# A helical minibinder against bacterial inorganic pyrophosphatase

A tyrosine on a surface loop of bacterial inorganic pyrophosphatase marks this site. Beside it lies a patch of leucine, isoleucine, proline and phenylalanine side chains, bordered by polar residues. The binder is a 69-residue miniprotein that meets this surface with two helices.

Target sequence: MNPWHDLSPGEKAPEVVTALIEIPAGSKTKFELDKVSGLLKVDRVLYSSVHYPANYGFIPRTYCGDHDPLDILVLGQAQVYPLSIMRARPVGCMRMLDQGEMDDKVIAVHEDDPEMAHIHSIKDLAPHQLKEIRNFFEIYKGLENKKVEVEGFHDLPETLKIIKEAFDLYKQERTTLLKQSESGHD

Starting binder: MSEEDRRDERELLALQAEIFANRERNRDAYAEYFATGESSPEQKAALAEDQRIQERIGAVVERLDRRHQ

Computed backbone of the complex, before any changes:
Amino acid sequence: MNPWHDLSPGEKAPEVVTALIEIPAGSKTKFELDKVSGLLKVDRVLYSSVHYPANYGFIPRTYCGDHDPLDILVLGQAQVYPLSIMRARPVGCMRMLDQGEMDDKVIAVHEDDPEMAHIHSIKDLAPHQLKEIRNFFEIYKGLENKKVEVEGFHDLPETLKIIKEAFDLYKQERTTLLKQSESGHD
Amino acid sequence: MSEEDRRDERELLALQAEIFANRERNRDAYAEYFATGESSPEQKAALAEDQRIQERIGAVVERLDRRHQ
Repeated sequence: MNPWHDLSPGEKAPEVVTALIEIPAGSKTKFELDKVSGLLKVDRVLYSSVHYPANYGFIPRTYCGDHDPLDILVLGQAQVYPLSIMRARPVGCMRMLDQGEMDDKVIAVHEDDPEMAHIHSIKDLAPHQLKEIRNFFEIYKGLENKKVEVEGFHDLPETLKIIKEAFDLYKQERTTLLKQSESGHD
Repeated sequence: MSEEDRRDERELLALQAEIFANRERNRDAYAEYFATGESSPEQKAALAEDQRIQERIGAVVERLDRRHQ
């Protein structure tokens, strides 16, 4: 199984999507999908003062200009682990400029978390929670000597458009992406 | 990287193979859950096994995190 290709993004996508969690909230260990094998690899351990501010992963069957699946942050109270599968409801996105290139991260809530039921847009999130997310990515990339600037947060309509575009690009490139995985199994 | 780290990474690979095998055997359970958030008794059993494997993954991750504080 390769969760990028083999998991359904959900019948209600893009309004409710499947999220495959790579890195649980509070984790210092960075996992990363190996696109060829479909396995999570330990990439590195973060510095002790730096922890992921939310459950971090990707939406299956998406593809972006940076050649990766579309990233997603999932807010909620459930204890999750690497490879956890969550039903996520997007509420906005964070756009970063990473050395001049756009990098979008969907911000969502855990659909099945009743404490998140009242959150429907980025405006419903606590402002300090958004600041924590922004600060994490700016600090984390700064420690790697990379120029990262969070351009801002965008509301649901723009987010749904970004998700739909990522599904469309994946559909266009699917045959090529599947061949790359098959070649890795020779 | 220590020998303990390599052992943990090998265990993580084995646990990932286990969870993928469970998900493949139970494709219908996962498809229904993602569509509705609801599960039959058979689907609940598959999701419970998934959770047991995930907890084992979590234990390895916690061990790895603790070693590198």

All structures and effects on binding here come from prediction, not from experiment. Each step mutates the working design, meaning the best one so far, and is compared with it. Mutations always refer to the binder.

## R23F+V61N

R23F+V61N makes the binder less likely to bind, by the model. In the starting design, R23 on helix 1 lies against target M1 and I85 and hydrogen-bonds to the backbone of L83, while V61 on helix 2 touches target F31 and P82. The variant has no reliable placement. Phenylalanine cannot donate that bond and asparagine is a polar partner for a greasy surface, so either could be responsible.

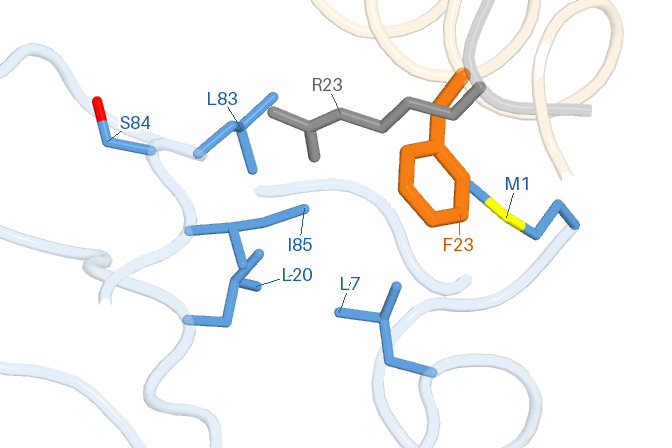
R23F near target M1, L83 and I85, with the old side chain gray, the new one orange and target residues blue. Throughout, dashed lines are the polar contacts of just the one model drawn; the text counts only contacts that most of the models share.

## Q54L

With Q54L, the design comes out far ahead in the prediction. Glutamine on helix 2 rests against target Y81 and S84 and hydrogen-bonds to S84. Leucine gives up the bond, keeps both neighbors and also reaches target L83. A compact hydrophobic side chain appears to suit this spot better than an amide. Q54L enters the working design.

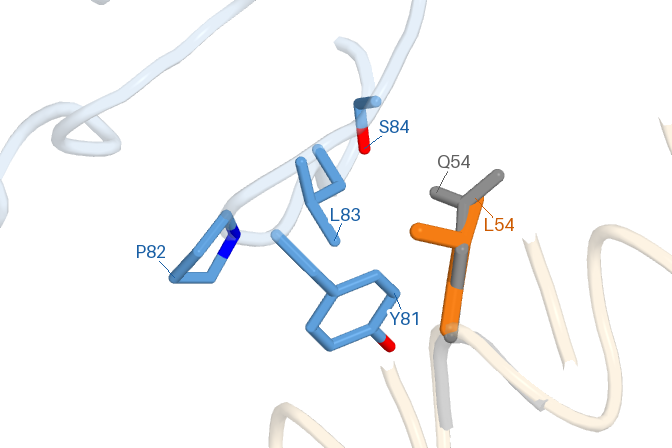
Q54L among target Y81, P82, L83 and S84.

## L54Y

L54Y falls far behind in the prediction. The binder adopts a different pose, with the tyrosine against target F31 and P82 instead of Y81, L83 and S84. The ring is probably too bulky for the space that leucine occupies, and L54 stays.

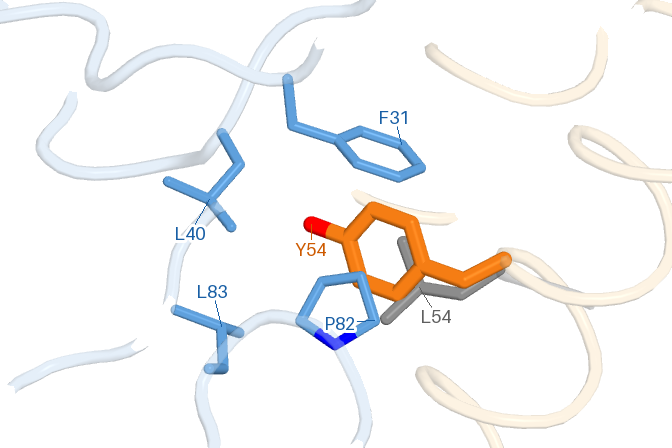
L54Y near target F31, L40, P82 and L83, with the old binder laid onto the new pose.

## Y33V+D65L

By the model, Y33V+D65L is much less likely to bind. Y33 on helix 1 leans on target R87 and hydrogen-bonds to D112, and D65 on helix 2 hydrogen-bonds to target T29. Neither new side chain can form such bonds, and the model cannot place the variant with confidence. Losing polar anchors at both ends of the site may explain this, though their shares are unknown.

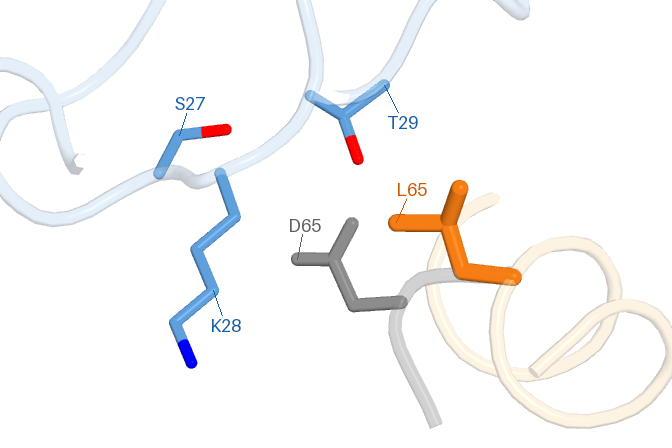
D65L beside target S27, K28 and T29.

## F20I+L54W

The prediction puts F20I+L54W far behind. F20 on helix 1 spans target M1, P3, L39 and L83, whereas isoleucine touches only L39. The pose shifts, and W54 sits against target F31, L40 and P82. Binder Q51 picks up target Y81, but binder Q16, A35 and E55 lose target L39, E11 and Y81 respectively. The resemblance to L54Y suggests that a large ring at 54 displaces the binder.

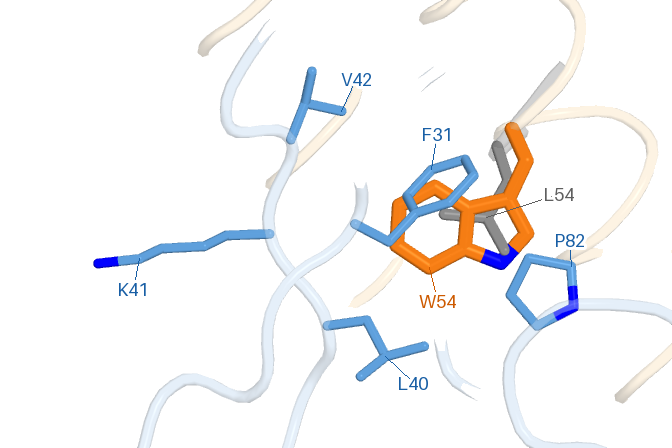
L54W near target F31, L40 and P82, with the old binder laid onto the new pose.

## Y33E+L54M

Y33E+L54M leaves the design much less likely to bind in the model, with no dependable pose. Glutamate removes the ring that lies on target R87 and could put a negative charge near target D112. Methionine replaces the branched leucine at target Y81, L83 and S84 with a more flexible chain. This step alone cannot separate the two effects.

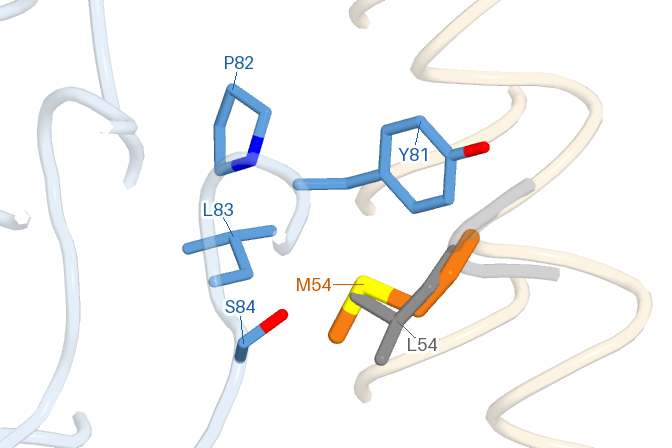
L54M among target Y81, P82, L83 and S84.

## E24R+G58T

A large predicted setback follows E24R+G58T, and the binder's placement becomes uncertain. E24 on helix 1 only grazes target M1, and G58 on helix 2 only grazes target Y81, so the old contacts explain little. Threonine may crowd a place where glycine lets the helix approach closely.

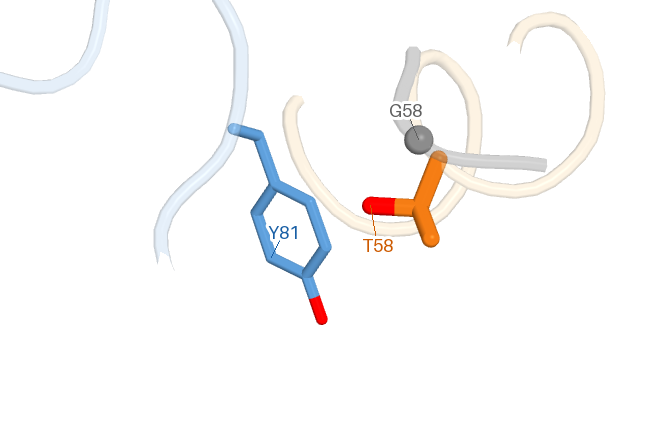
G58T next to target Y81.

## F34L+D65E

F34L+D65E comes out ahead in the prediction. F34 on helix 1 rests on target I85 and R87. Leucine keeps I85, adds T18, and has a backbone hydrogen bond to R87.

At the other end, E65 retains aspartate's bond to target T29, lies against that residue, and adds bonds to S27 and the backbone of K28 and T29. Its extra methylene plausibly brings the carboxylate within reach of these donors. Binder V61 loses target P82. Both mutations join the working design, and the credit belongs to the pair.

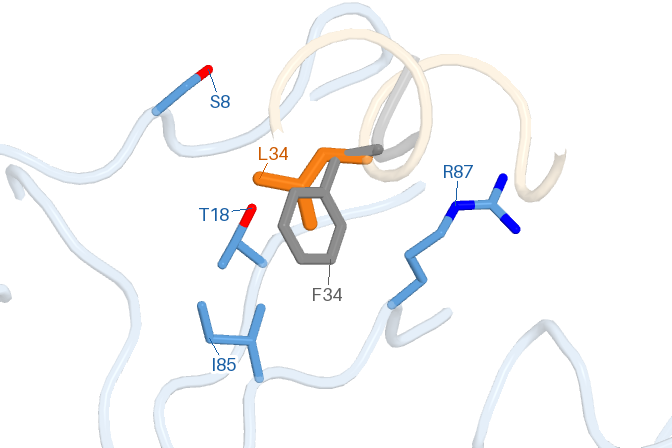
F34L among target S8, T18, I85 and R87.

## R23Q+L34W

The model finds R23Q+L34W far less likely to bind and gives it no trustworthy pose. Glutamine may be too short to reproduce arginine's bond to the target L83 backbone. Tryptophan may be too large for leucine's place by target T18 and I85.

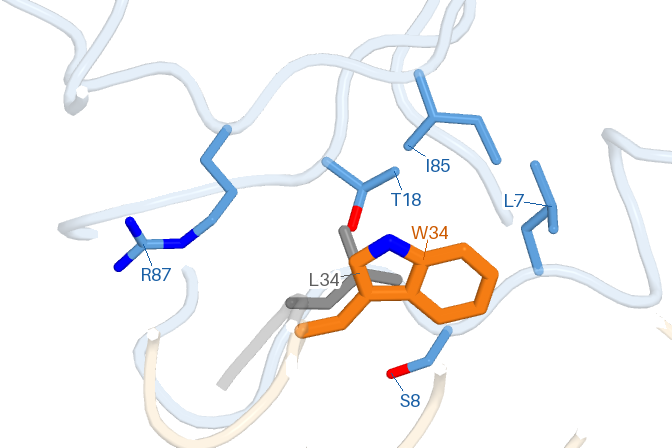
L34W near target T18, I85 and R87, with the variant laid onto the earlier design's pose.

## F20N+E24S

F20N+E24S comes out about level in the prediction. N20 keeps target M1 but loses the phenylalanine's contacts with P3 and L83, while S24, like the glutamate, merely brushes M1. The contacts do not explain why this loss costs so little, but the ring at 20 seems dispensable in this combination. The working design is unchanged.

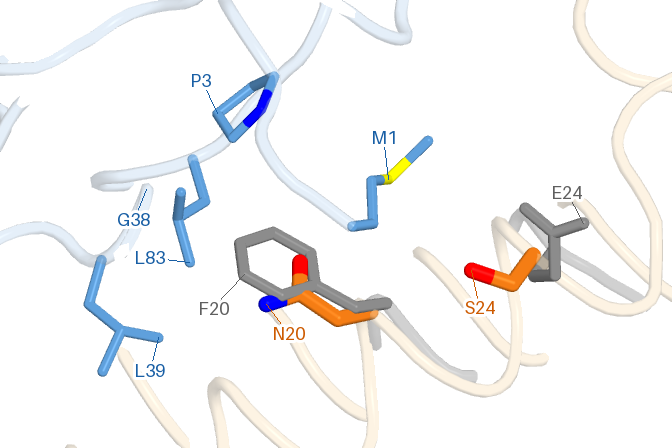
F20N and E24S near target M1, P3, L39 and L83.

## L34E+E55M

L34E+E55M is less likely to bind, by the model. E34 keeps the backbone bond to target R87 but no longer sits against T18 and I85. On helix 2, M55 touches target Y81 just as glutamate does. The lost nonpolar contact at 34 is the more evident explanation, although it is not isolated.

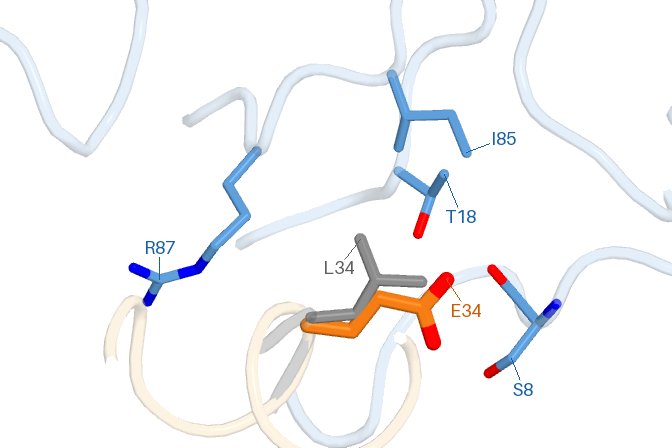
L34E among target S8, T18, I85 and R87.

## Y30R+L54R

Y30R+L54R trails far behind in the prediction. On helix 1, R30 keeps the tyrosine's contact with target I85 and adds L7. R54 touches target Y81 and hydrogen-bonds to S84 but loses L83, much like the original glutamine. Placing charges against hydrophobic residues may cost more than the added contacts return.

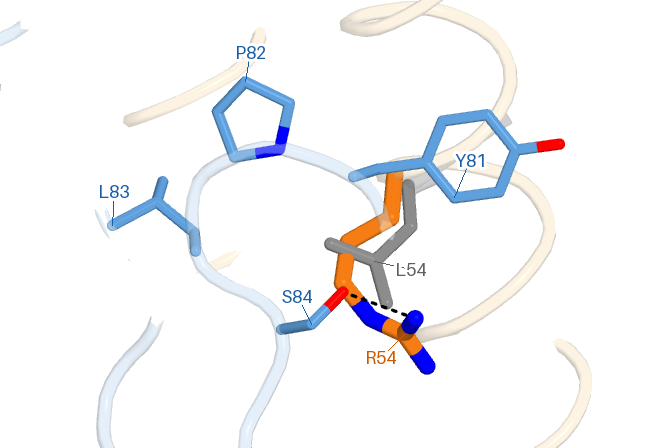
L54R among target Y81, P82, L83 and S84.

## R23E+E65F

With R23E+E65F, binding is much less likely by the model, and no clear pose emerges. Glutamate cannot donate arginine's bond to the target L83 backbone, and phenylalanine cannot accept bonds from target S27, K28 and T29. Both changes plausibly remove an anchor.

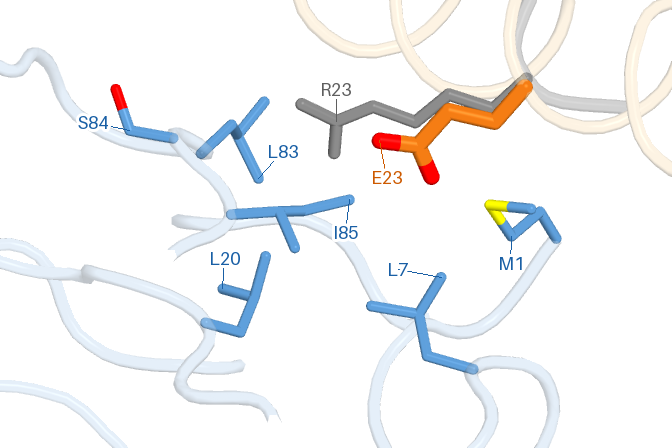
R23E near target M1, L83 and I85, with the variant laid onto the earlier design's pose.

## L34Y+Q51M

The prediction places L34Y+Q51M far behind. Y34 holds on to target I85 but loses T18 and the backbone bond to R87. On helix 2, M51 settles against target Y81, which glutamine hardly reaches, yet this does not rescue the pair. Together with the phenylalanine and tryptophan variants, the result suggests that rings fit position 34 less well than leucine.

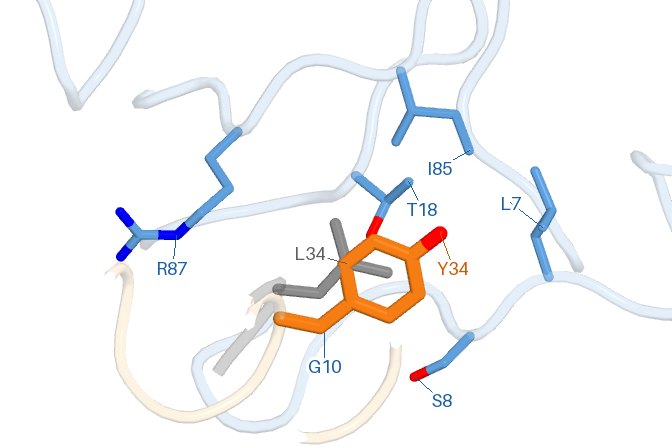
L34Y near target T18, I85 and R87.

## Y30I+E55Q

Y30I+E55Q makes the design more likely to bind, by the model. I30 only skims target I85, where tyrosine has firmer contact, and Q55 stays against target Y81. These contacts do not account for the gain. Removing a charge beside the target's ring might help, but M55 also does that, in a pair that falls behind. Both mutations are carried into the working design.

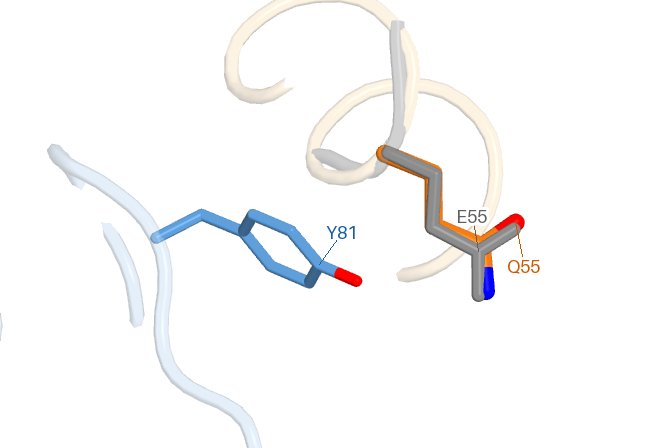
E55Q next to target Y81.

## Q16F+Q51L

Q16F+Q51L comes out behind in the prediction. Q16 on helix 1 lies against target L39, L40 and L83 and hydrogen-bonds to the L40 backbone. Phenylalanine gains target F31 but loses L39 and that bond, while L51 remains at the fringe of target Y81. Binder L34 also loses its bond to target R87, and binder L64 loses target V42. Glutamine's amide probably helps position the helix in a way a ring cannot.

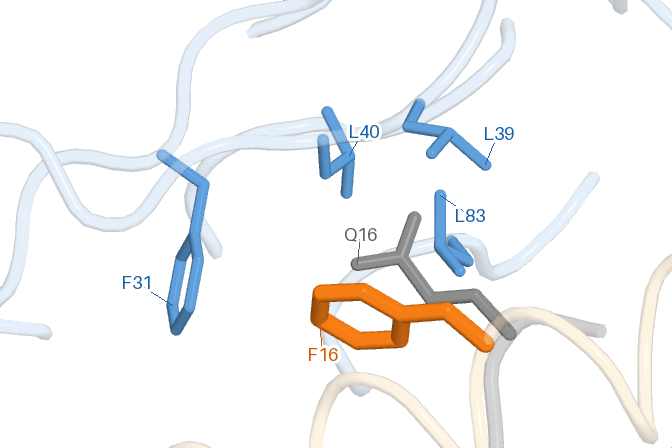
Q16F among target F31, L39, L40 and L83.

## E24R+L54M

By the model, E24R+L54M is less likely to bind. R24 has no lasting target contact, where glutamate brushes M1. M54 keeps target Y81 and S84 but loses L83, the likelier cause of the decline. This variant retains a pose, hinting that G58T and Y33E contribute to the loss of pose in the earlier pairs, although the background has since changed.

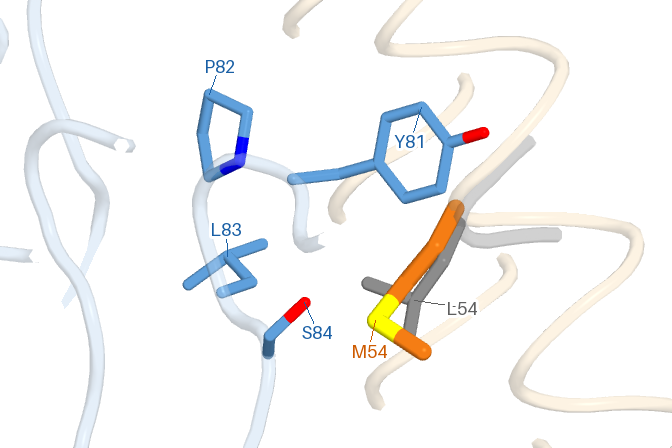
L54M among target Y81, P82, L83 and S84.

## The final design

The best design overall carries Y30I+F34L+Q54L+E55Q+D65E. It comes out far ahead of the start in the prediction, with a confidently modelled interface.

Final binder: MSEEDRRDERELLALQAEIFANRERNRDAIAEYLATGESSPEQKAALAEDQRILQRIGAVVERLERRHQ

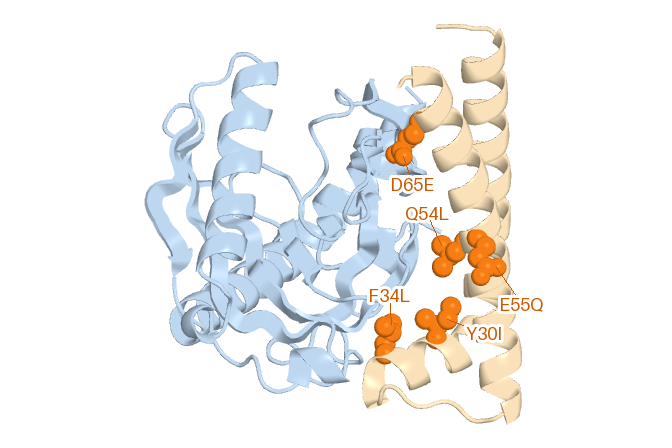
The final complex, with the target pale blue, the binder pale orange and side chains that differ from the start as orange spheres.

## What this target wants

The predictions most clearly favor leucine at binder position 54, against target Y81, L83 and S84. It is the only gain traced to a single mutation, and designs with aromatic, polar or more flexible side chains there all do worse. Leucine also appears to suit 34, by target T18 and I85, better than a ring or a charge. Binder L12, V61, I57 and L64 supply further nonpolar contact across target F31, P82, V42 and V45.

Around this surface, the predictions favor keeping specific hydrogen bonds: binder Q16 to the target L40 backbone, R23 to the target L83 backbone, Y33 to target D112, and E65 to target S27, K28 and T29. The evidence for each comes from paired mutations. Binder I30 and Q55 are favored together for unclear reasons, and F20 can be replaced in at least one combination despite its broad contact.

The changes to avoid, by the model, are bulky rings at 34 and 54, side chains that cannot maintain those hydrogen bonds and, more tentatively, added bulk at G58.